Biochemist: The target is the bacterial sulfur carrier protein ThiS: MRVRYGQQEYEFAERMSVRKLLERLGVLPETVVVVRNEEIVTEDEMLDINDEVELIRVVSGGRAGV

The starting antibody Fv, numbered sequentially along each chain, is: VH: QVQLQESGPGLVKPSETLSLTCTVSGGSVGIGISNWGWIRQPPGKGLEWIGSILNPSNINYNPSLKSRVTISVDTSKNQFSLKMNSMTAADTAVYYCARVRGRYRRYSGGRFNIWFEYWGQGTLVTVSS VL: QSALTQPPSVSGAPGQRVAISCTGSSANIGSGNDVHWYQQLPRTAPKLLIYGNSERASGVPDRFSGSQSGTSASLVITGLQPEDEADYFCQSYDDSLGRIVFGTGTKVTVL

Here is the predicted structure of the unmutated complex.
Amino acid sequence: MRVRYGQQEYEFAERMSVRKLLERLGVLPETVVVVRNEEIVTEDEMLDINDEVELIRVVSGGRAGV
Amino acid sequence: QVQLQESGPGLVKPSETLSLTCTVSGGSVGIGISNWGWIRQPPGKGLEWIGSILNPSNINYNPSLKSRVTISVDTSKNQFSLKMNSMTAADTAVYYCARVRGRYRRYSGGRFNIWFEYWGQGTLVTVSS
Amino acid sequence: QSALTQPPSVSGAPGQRVAISCTGSSANIGSGNDVHWYQQLPRTAPKLLIYGNSERASGVPDRFSGSQSGTSASLVITGLQPEDEADYFCQSYDDSLGRIVFGTGTKVTVL
């Protein structure tokens, strides 16, 4: 899977849950929205080796475009 | 299949606080990342978005309601809730809880597009003296 | 002064085609925000029909289709059935208002 987090990019050659990905990257779940192939996914959902994943930082008190 | 059920008072006096709870069954509210929302519908009228959760640290509210609305999650009870202060007759409506789904389109200006996949049955809240 | 305007009603005989417009602006549909559609049967909660402009929700028959062009969207029902008699709402996001917006609603009557 290819993972974008801000200006950082990562690659993983294995399947894992969203939770496991966040643990590996040291990213707190409450600080991001996780997007798999343009779809918002939750902590328990699985990420496959061909997935395009983006971690989008959220700010307290709102975000434009919900 | 996920099912949602609203619960709370059907009658609220003007200036009082509305408190509604949505109980989720056939699925989990979530451990950290949560995708839930509240919508209301005045009798015989259209739908109005109240607020949505995509993340516990980021809860988005309708700007016209934001000053008096709080949405929260209780994962231990598999529930999420709506609190609305300073109720008036204009707040009389059927209140729906919903499961939110969404997309992020990076190349379209980085936009979140959300929709309401599953809805509760709704609960009528009347604000009357 | 709704951000998304729909005709108040449309009608058709069983088996016919009806179309429901959702007219927006450059602040919502025209800025690239997706359109979603809901069916509301009498005295029931809304049910998702179409999301992401044109994708059918699980269990929705293929006689329901959605499209988007410019600042507007359309829901089309072909092979109209008596059970399709309901209210239909579009939904998008309005960048200027900073909120999710629903259309004014359309009552479909099956003659």

Structural biologist: All structures and binding changes here come from a prediction model's assessment of each variant's interface, not from measurement.

Biochemist: What happens with heavy-chain Ile33 to Glu plus Leu54 to His?

Structural biologist: Ile33 rests against target Pro29, Val34, Thr42 and Glu43, and Leu54 against target Ile40. The design comes out behind in the prediction. Glu33 only grazes target Thr42, His54 meets target Val33 instead, and neighboring hydrogen bonds disappear. An acid may suit this acidic surface poorly, though either edit could be responsible.

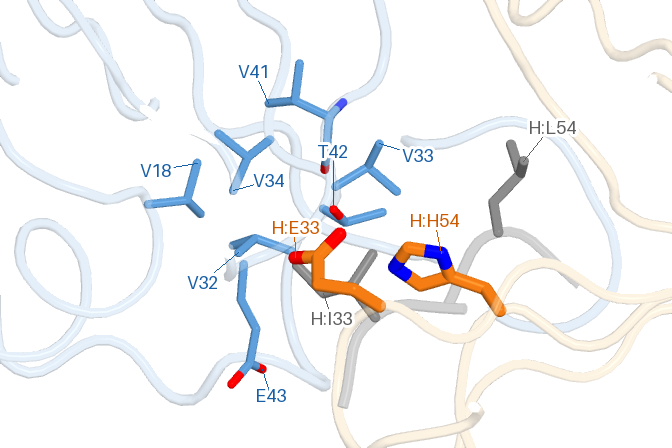
Heavy-chain Ile33 to Glu and Leu54 to His, with old side chains gray, new ones orange, and target residues, including Val33, Thr42 and Glu43, blue. Only one of the repeated predictions is pictured each time, with dashes for its possible hydrogen bonds; a bond that most other predictions lack is treated as absent in the text.

Biochemist: And heavy-chain Asn55 to Asp?

Structural biologist: This CDR-H2 asparagine hydrogen-bonds to the target backbone at Pro29, Glu30 and Val32, and touches Val58. Predicted affinity is far lower. Aspartate makes none of those bonds, probably because it cannot donate hydrogen bonds to backbone carbonyls.

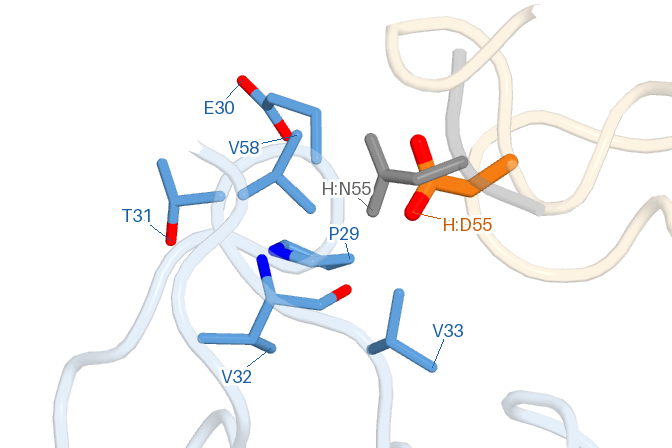
Heavy-chain Asn55 to Asp beside target Pro29, Glu30, Val32 and Val58.

Biochemist: What about heavy-chain Tyr104 to His?

Structural biologist: Tyr104, in CDR-H3, covers target Val35 and Ile56 and pairs its backbone with target Glu38. The design is less likely to bind, by the model. Histidine keeps those contacts, but heavy-chain Arg106 loses its salt bridge to target Glu54. The smaller, more polar ring may suit this hydrophobic patch less well.

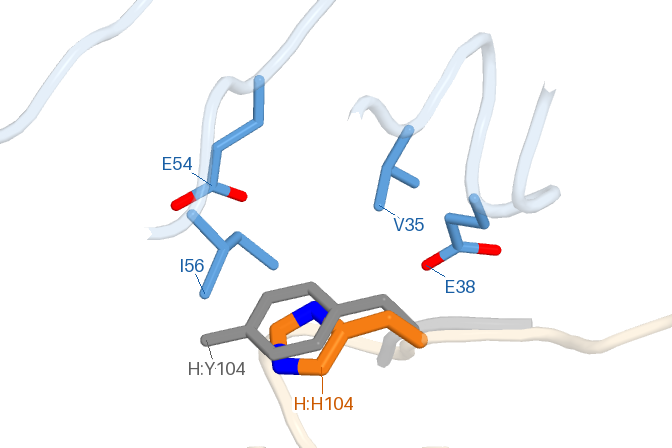
Heavy-chain Tyr104 to His with target Val35, Glu38, Glu54 and Ile56.

Biochemist: How does light-chain Tyr93 to Leu fare?

Structural biologist: This CDR-L3 tyrosine touches target Gly65 and Val66, hydrogen-bonding to the Gly65 backbone. Predicted affinity is about the same, so the starting design stays. Leucine retains only the Val66 contact, suggesting the hydrogen bond is dispensable.

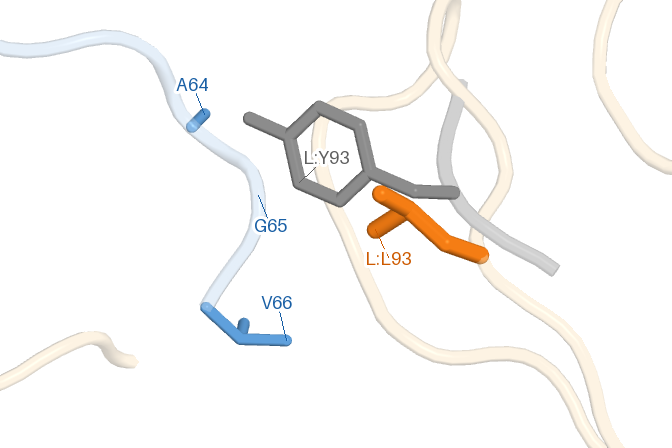
Light-chain Tyr93 to Leu near target Ala64, Gly65 and Val66.

Biochemist: And heavy-chain Ile31 to Glu with Gly32 to His?

Structural biologist: In CDR-H1, Ile31 brushes target Glu43, and the Gly32 backbone hydrogen-bonds to it. The design comes out roughly level in the prediction and isn't kept. Glu31 stays peripheral, while His32 preserves the bond and leans on target Pro29 and Glu43 without evident net benefit.

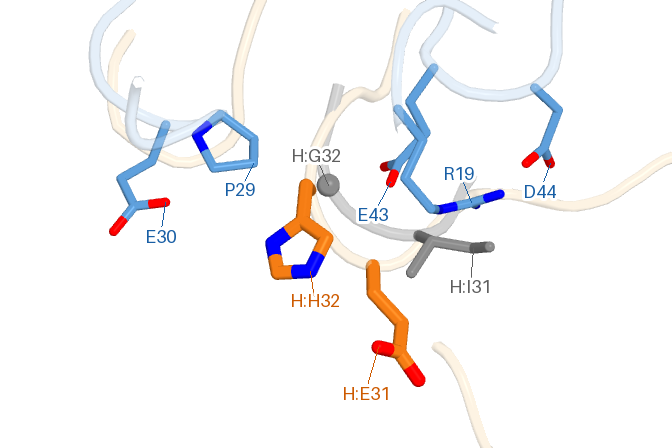
Heavy-chain Ile31 to Glu and Gly32 to His near target Pro29 and Glu43.

Biochemist: What does heavy-chain Asn55 to His do?

Structural biologist: Asn55 holds the target backbone at Pro29, Glu30 and Val32. Predicted affinity is lower. Histidine keeps those bonds, which may explain why it costs less than aspartate, but heavy-chain Gly32 loses its bond to target Glu43. Perhaps the ring's bulk disturbs the fit.

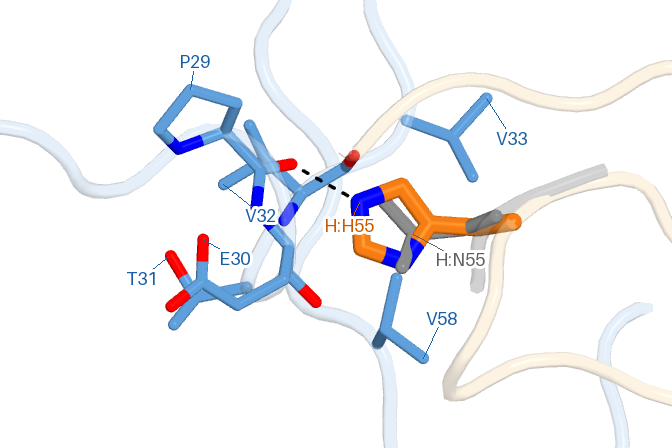
Heavy-chain Asn55 to His beside target Pro29, Glu30 and Val32.

Biochemist: How about heavy-chain Arg105 to Lys?

Structural biologist: Arg105, in CDR-H3, forms a salt bridge with target Glu38. This design comes out ahead in the prediction and becomes the current lead. Lysine has no lasting target contact, so the contacts don't explain the gain.

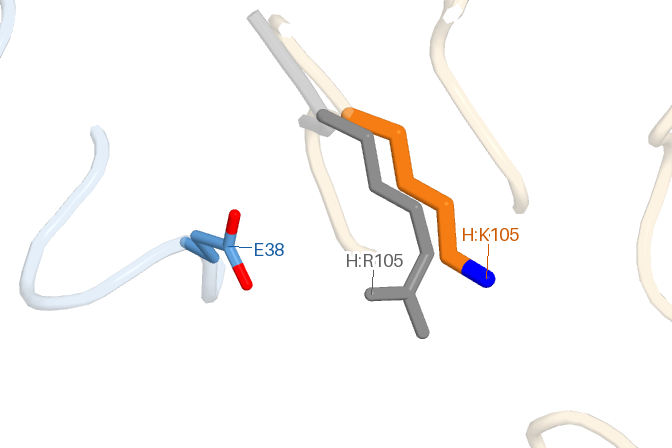
Heavy-chain Arg105 to Lys with target Glu38.

Biochemist: On that background, what about heavy-chain Ile33 to Asn with light-chain Gly98 to Gln?

Structural biologist: Ile33 touches target Pro29, Val34, Thr42 and Glu43, while Gly98 skims target Gly65. Predicted affinity is higher, and both edits carry forward. Asn33 keeps just Thr42, and Gln98 brushes target Ala64. Heavy-chain Ile31 now lies against target Pro29 and Glu30, and heavy-chain Gly32 pairs backbones with target Glu43. A neutral polar residue may let CDR-H1 settle better, though neither edit is isolated.

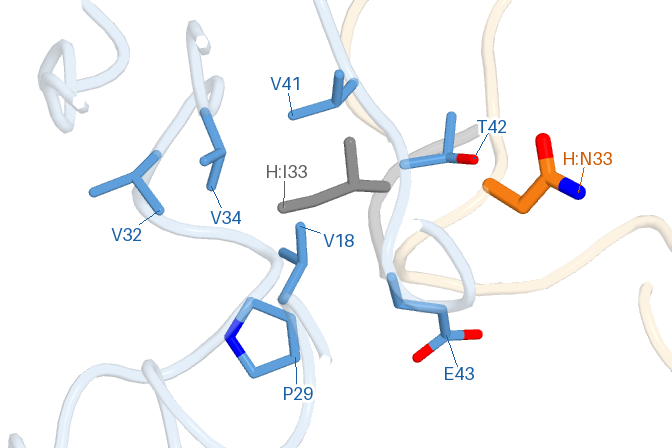
Heavy-chain Ile33 to Asn among target Pro29, Val34, Thr42 and Glu43.

Biochemist: And heavy-chain Gly102 to Ser with light-chain Tyr93 to Leu?

Structural biologist: Gly102 makes a backbone hydrogen bond with target Ile40, and Tyr93 touches target Val66. The design falls far behind the current lead in the prediction. The model cannot place it reliably, so its contacts are unknown. Since Leu93 was tolerated earlier, I suspect that position 102 lacks room for a side chain.

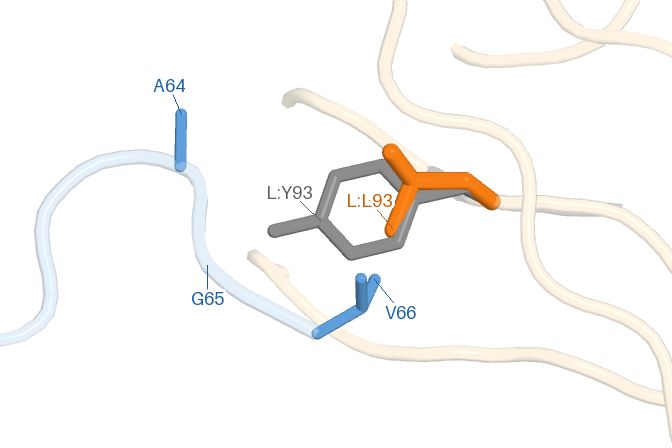
Light-chain Tyr93 to Leu, overlaid on the earlier design's pose, near target Ala64, Gly65 and Val66.

Biochemist: What about heavy-chain Asn55 to Asp together with Ser57 to Gly?

Structural biologist: Both original residues hydrogen-bond to the target backbone at Glu30, with Asn55 also reaching Pro29 and Val32. Binding is far less likely, by the model. Asp55 now sits by target Thr42 and Glu43, bonding to the latter's backbone but facing its negative charge, while Gly57 loses its bond. This fits the earlier aspartate result.

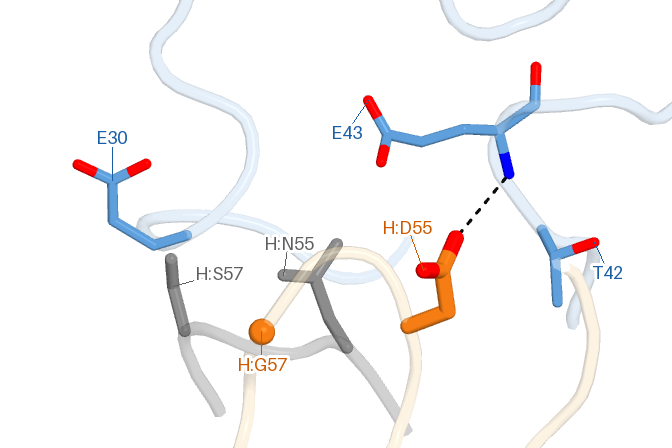
Heavy-chain Asn55 to Asp and Ser57 to Gly near target Glu30, Thr42 and Glu43, with the old binder overlaid on the new pose.

Biochemist: How do heavy-chain Phe112 to Leu and light-chain Tyr93 to Phe fare?

Structural biologist: Phe112, in CDR-H3, sits on target Val33, Ile40 and Ile56, and Tyr93 on target Val66. Predicted affinity is much lower. The pose shifts, Leu112 trades target Ile56 for Ala64, and Phe93 merely grazes target Arg63. Leucine may be too small to span the patch, although the light-chain edit could contribute.

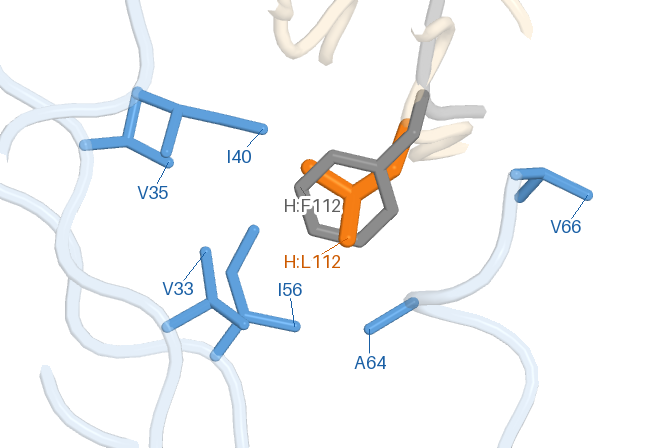
Heavy-chain Phe112 to Leu among target Val33, Ile40, Ile56 and Ala64.

Biochemist: And heavy-chain Phe112 to Tyr alone?

Structural biologist: The phenylalanine starts on that same hydrophobic patch. This design comes out far behind in the prediction. Tyrosine touches target Ile40 and Gly65, abandoning Val33 and Ile56. Its hydroxyl is probably costly to bury among nonpolar side chains.

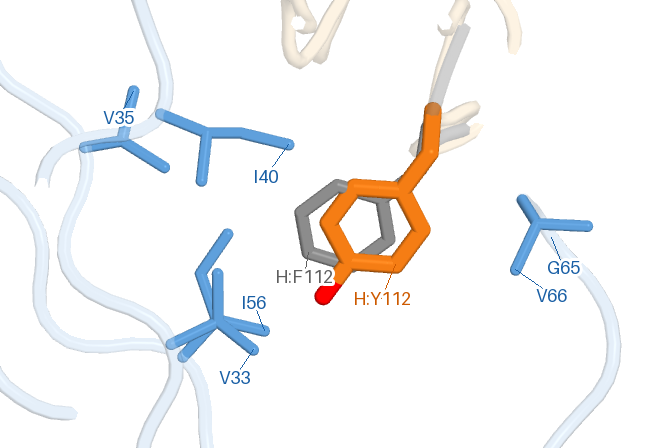
Heavy-chain Phe112 to Tyr among target Val33, Ile40, Ile56 and Gly65.

Biochemist: What happens with heavy-chain Gly30 to Ser plus Arg111 to Lys?

Structural biologist: Neither original residue consistently touches the target. The design is more likely to bind, by the model, and becomes the current lead. Ser30 hydrogen-bonds to target Glu43, while Lys111 stays out of contact. The new bond plausibly helps, though CDR-H2 loses bonds to target Glu30 and Val59 and the edits aren't separated.

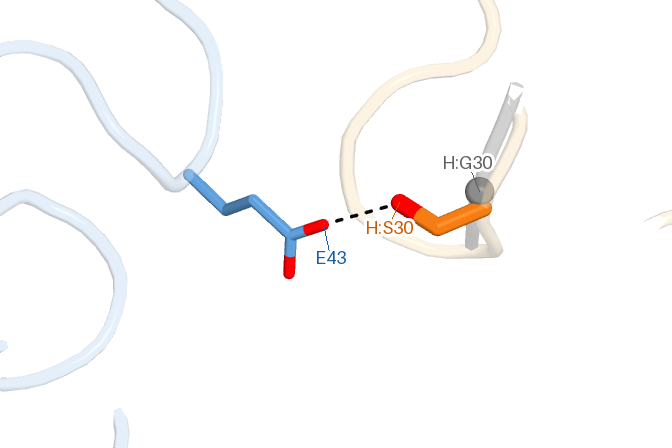
Heavy-chain Gly30 to Ser beside target Glu43.

Biochemist: How about heavy-chain Ser52 to Asn?

Structural biologist: Ser52, in CDR-H2, lightly touches target Val66. Predicted affinity is lower. Asn52 finds no stable contact, and heavy-chain Trp49 and Asn60 no longer rest against Val66. The larger side chain may dislodge the target's tail.

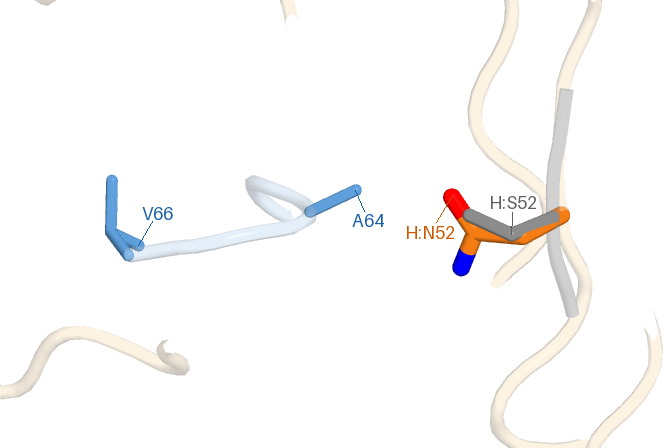
Heavy-chain Ser52 to Asn near target Ala64 and Val66.

Biochemist: And heavy-chain Asn33 to Ile with Tyr107 to Asp?

Structural biologist: Asn33 touches target Thr42, and Tyr107 has no regular target partner. The prediction puts this design far behind. Ile33 contacts target Thr42 and Glu43, but heavy-chain Ser30 and Ile31 lose their holds, and Asp107 lands near target Glu38. Both a disturbed CDR-H1 and charge repulsion may contribute.

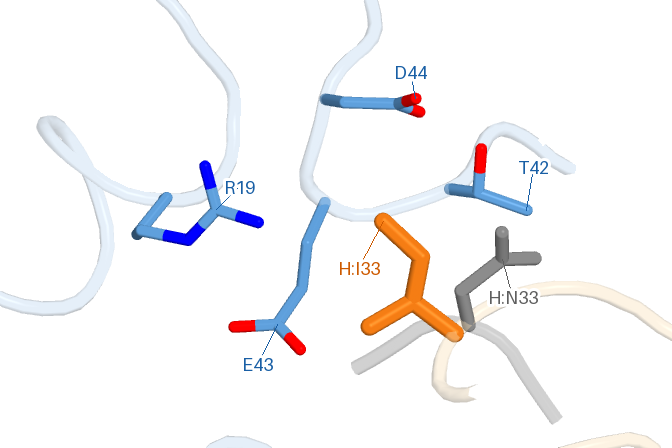
Heavy-chain Asn33 to Ile beside target Thr42 and Glu43.

Biochemist: What about heavy-chain Ile31 to Glu with Leu54 to Pro?

Structural biologist: Ile31 lies against target Pro29 and Glu30, and Leu54 against target Ile40 and Val66. The design is much less likely to bind, by the model. The pose changes, leaving Pro54 against target Thr42 and Glu31 just reaching it. Proline may distort CDR-H2, and Glu31, tolerated in an earlier pair, may cost more now that isoleucine has contacts to lose.

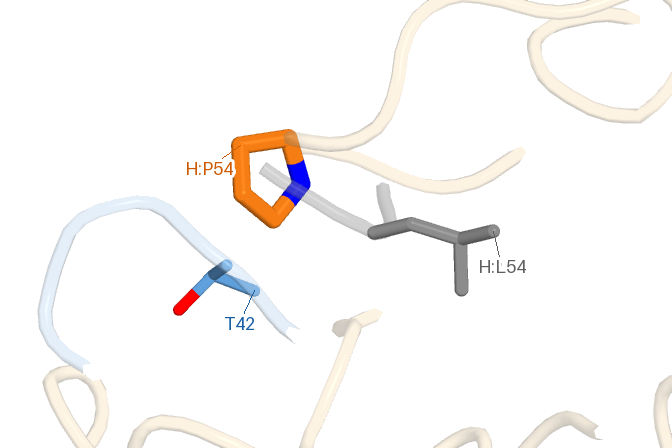
Heavy-chain Leu54 to Pro near target Thr42, with the old binder overlaid on the new pose.

Biochemist: How do heavy-chain Ile31 to Lys and Arg101 to Thr fare?

Structural biologist: Ile31 covers target Pro29 and Glu30, while Arg101 forms a salt bridge with target Glu39. Predicted affinity is far lower. Lys31 only skims target Glu43, and Thr101 target Ile40. Losing the packing, the charge pair or both probably accounts for it.

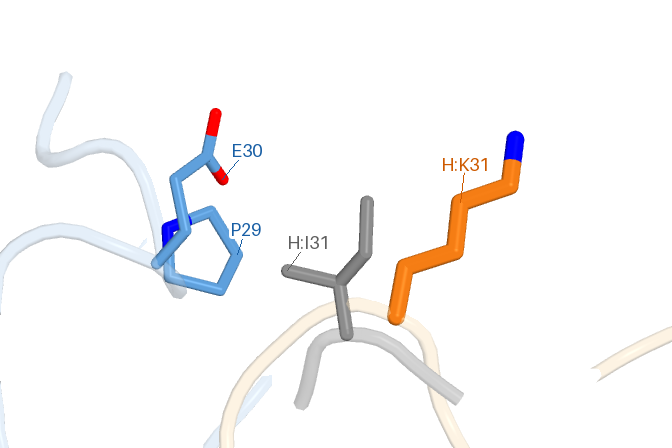
Heavy-chain Ile31 to Lys with target Pro29 and Glu30.

Biochemist: And heavy-chain Ser30 to Gln with Ile114 to Thr?

Structural biologist: Ser30 bonds to target Glu43, and Ile114 presses against target Val66. The design comes out far behind in the prediction. Gln30 loses contact, neighboring CDR-H1 contacts go too, and Thr114 only brushes target Ile40, Gly65 and Val66. Glutamine may be too long for its site, or threonine too small and polar.

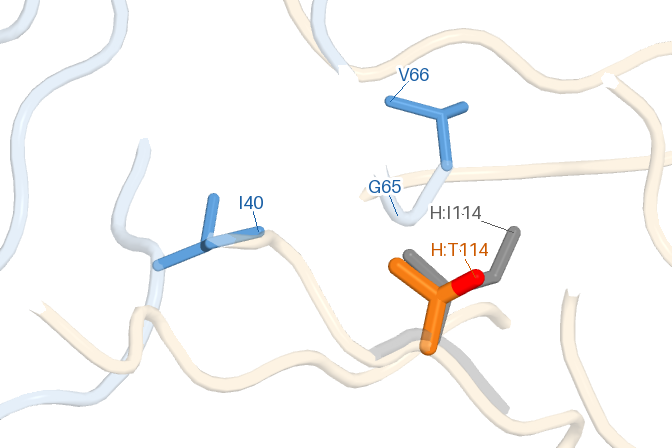
Heavy-chain Ile114 to Thr near target Ile40, Gly65 and Val66.

Biochemist: Which design is best overall?

Structural biologist: The one carrying heavy-chain Gly30 to Ser, Ile33 to Asn, Arg105 to Lys and Arg111 to Lys, plus light-chain Gly98 to Gln. It comes out far ahead of the start in the prediction, with a confidently modelled interface.

Its sequence is: VH: QVQLQESGPGLVKPSETLSLTCTVSGGSVSIGNSNWGWIRQPPGKGLEWIGSILNPSNINYNPSLKSRVTISVDTSKNQFSLKMNSMTAADTAVYYCARVRGRYKRYSGGKFNIWFEYWGQGTLVTVSS VL: QSALTQPPSVSGAPGQRVAISCTGSSANIGSGNDVHWYQQLPRTAPKLLIYGNSERASGVPDRFSGSQSGTSASLVITGLQPEDEADYFCQSYDDSLQRIVFGTGTKVTVL

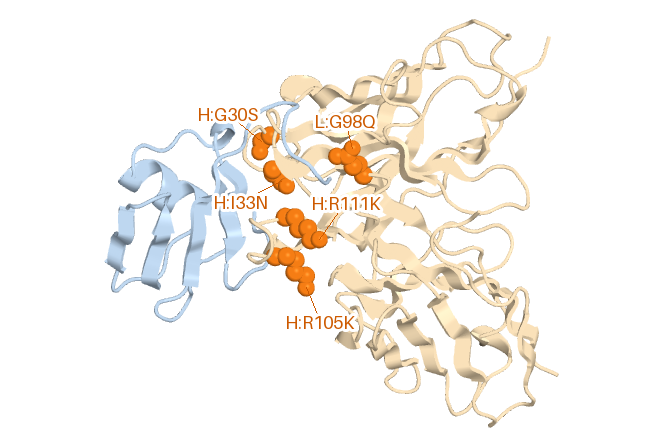
The whole final complex, with the target pale blue, the binder pale orange, and side chains that differ from the start as orange spheres.

Biochemist: What does this target want from a binder?

Structural biologist: The predictions favor aromatic cover for the target's hydrophobic patch of Val33, Val35, Ile40 and Ile56, with phenylalanine at heavy-chain 112 and tyrosine at 104. They also favor a compact hydrogen-bond donor, heavy-chain Asn55, against the target backbone around Pro29. Target Val66 is best surrounded by hydrophobic side chains such as heavy-chain Trp49 and Ile114, with a small serine at heavy-chain 52, while light-chain 93 tolerates leucine.

Paired edits support, less directly, heavy-chain Gly102 for backbone pairing and Arg101 opposite target Glu39. In CDR-H1 they point to small polar residues at 30 and 33 around a hydrophobic Ile31. The predictions generally disfavor new acids near the target's glutamates, extra polarity on its hydrophobic patch, and added bulk where the fit is close.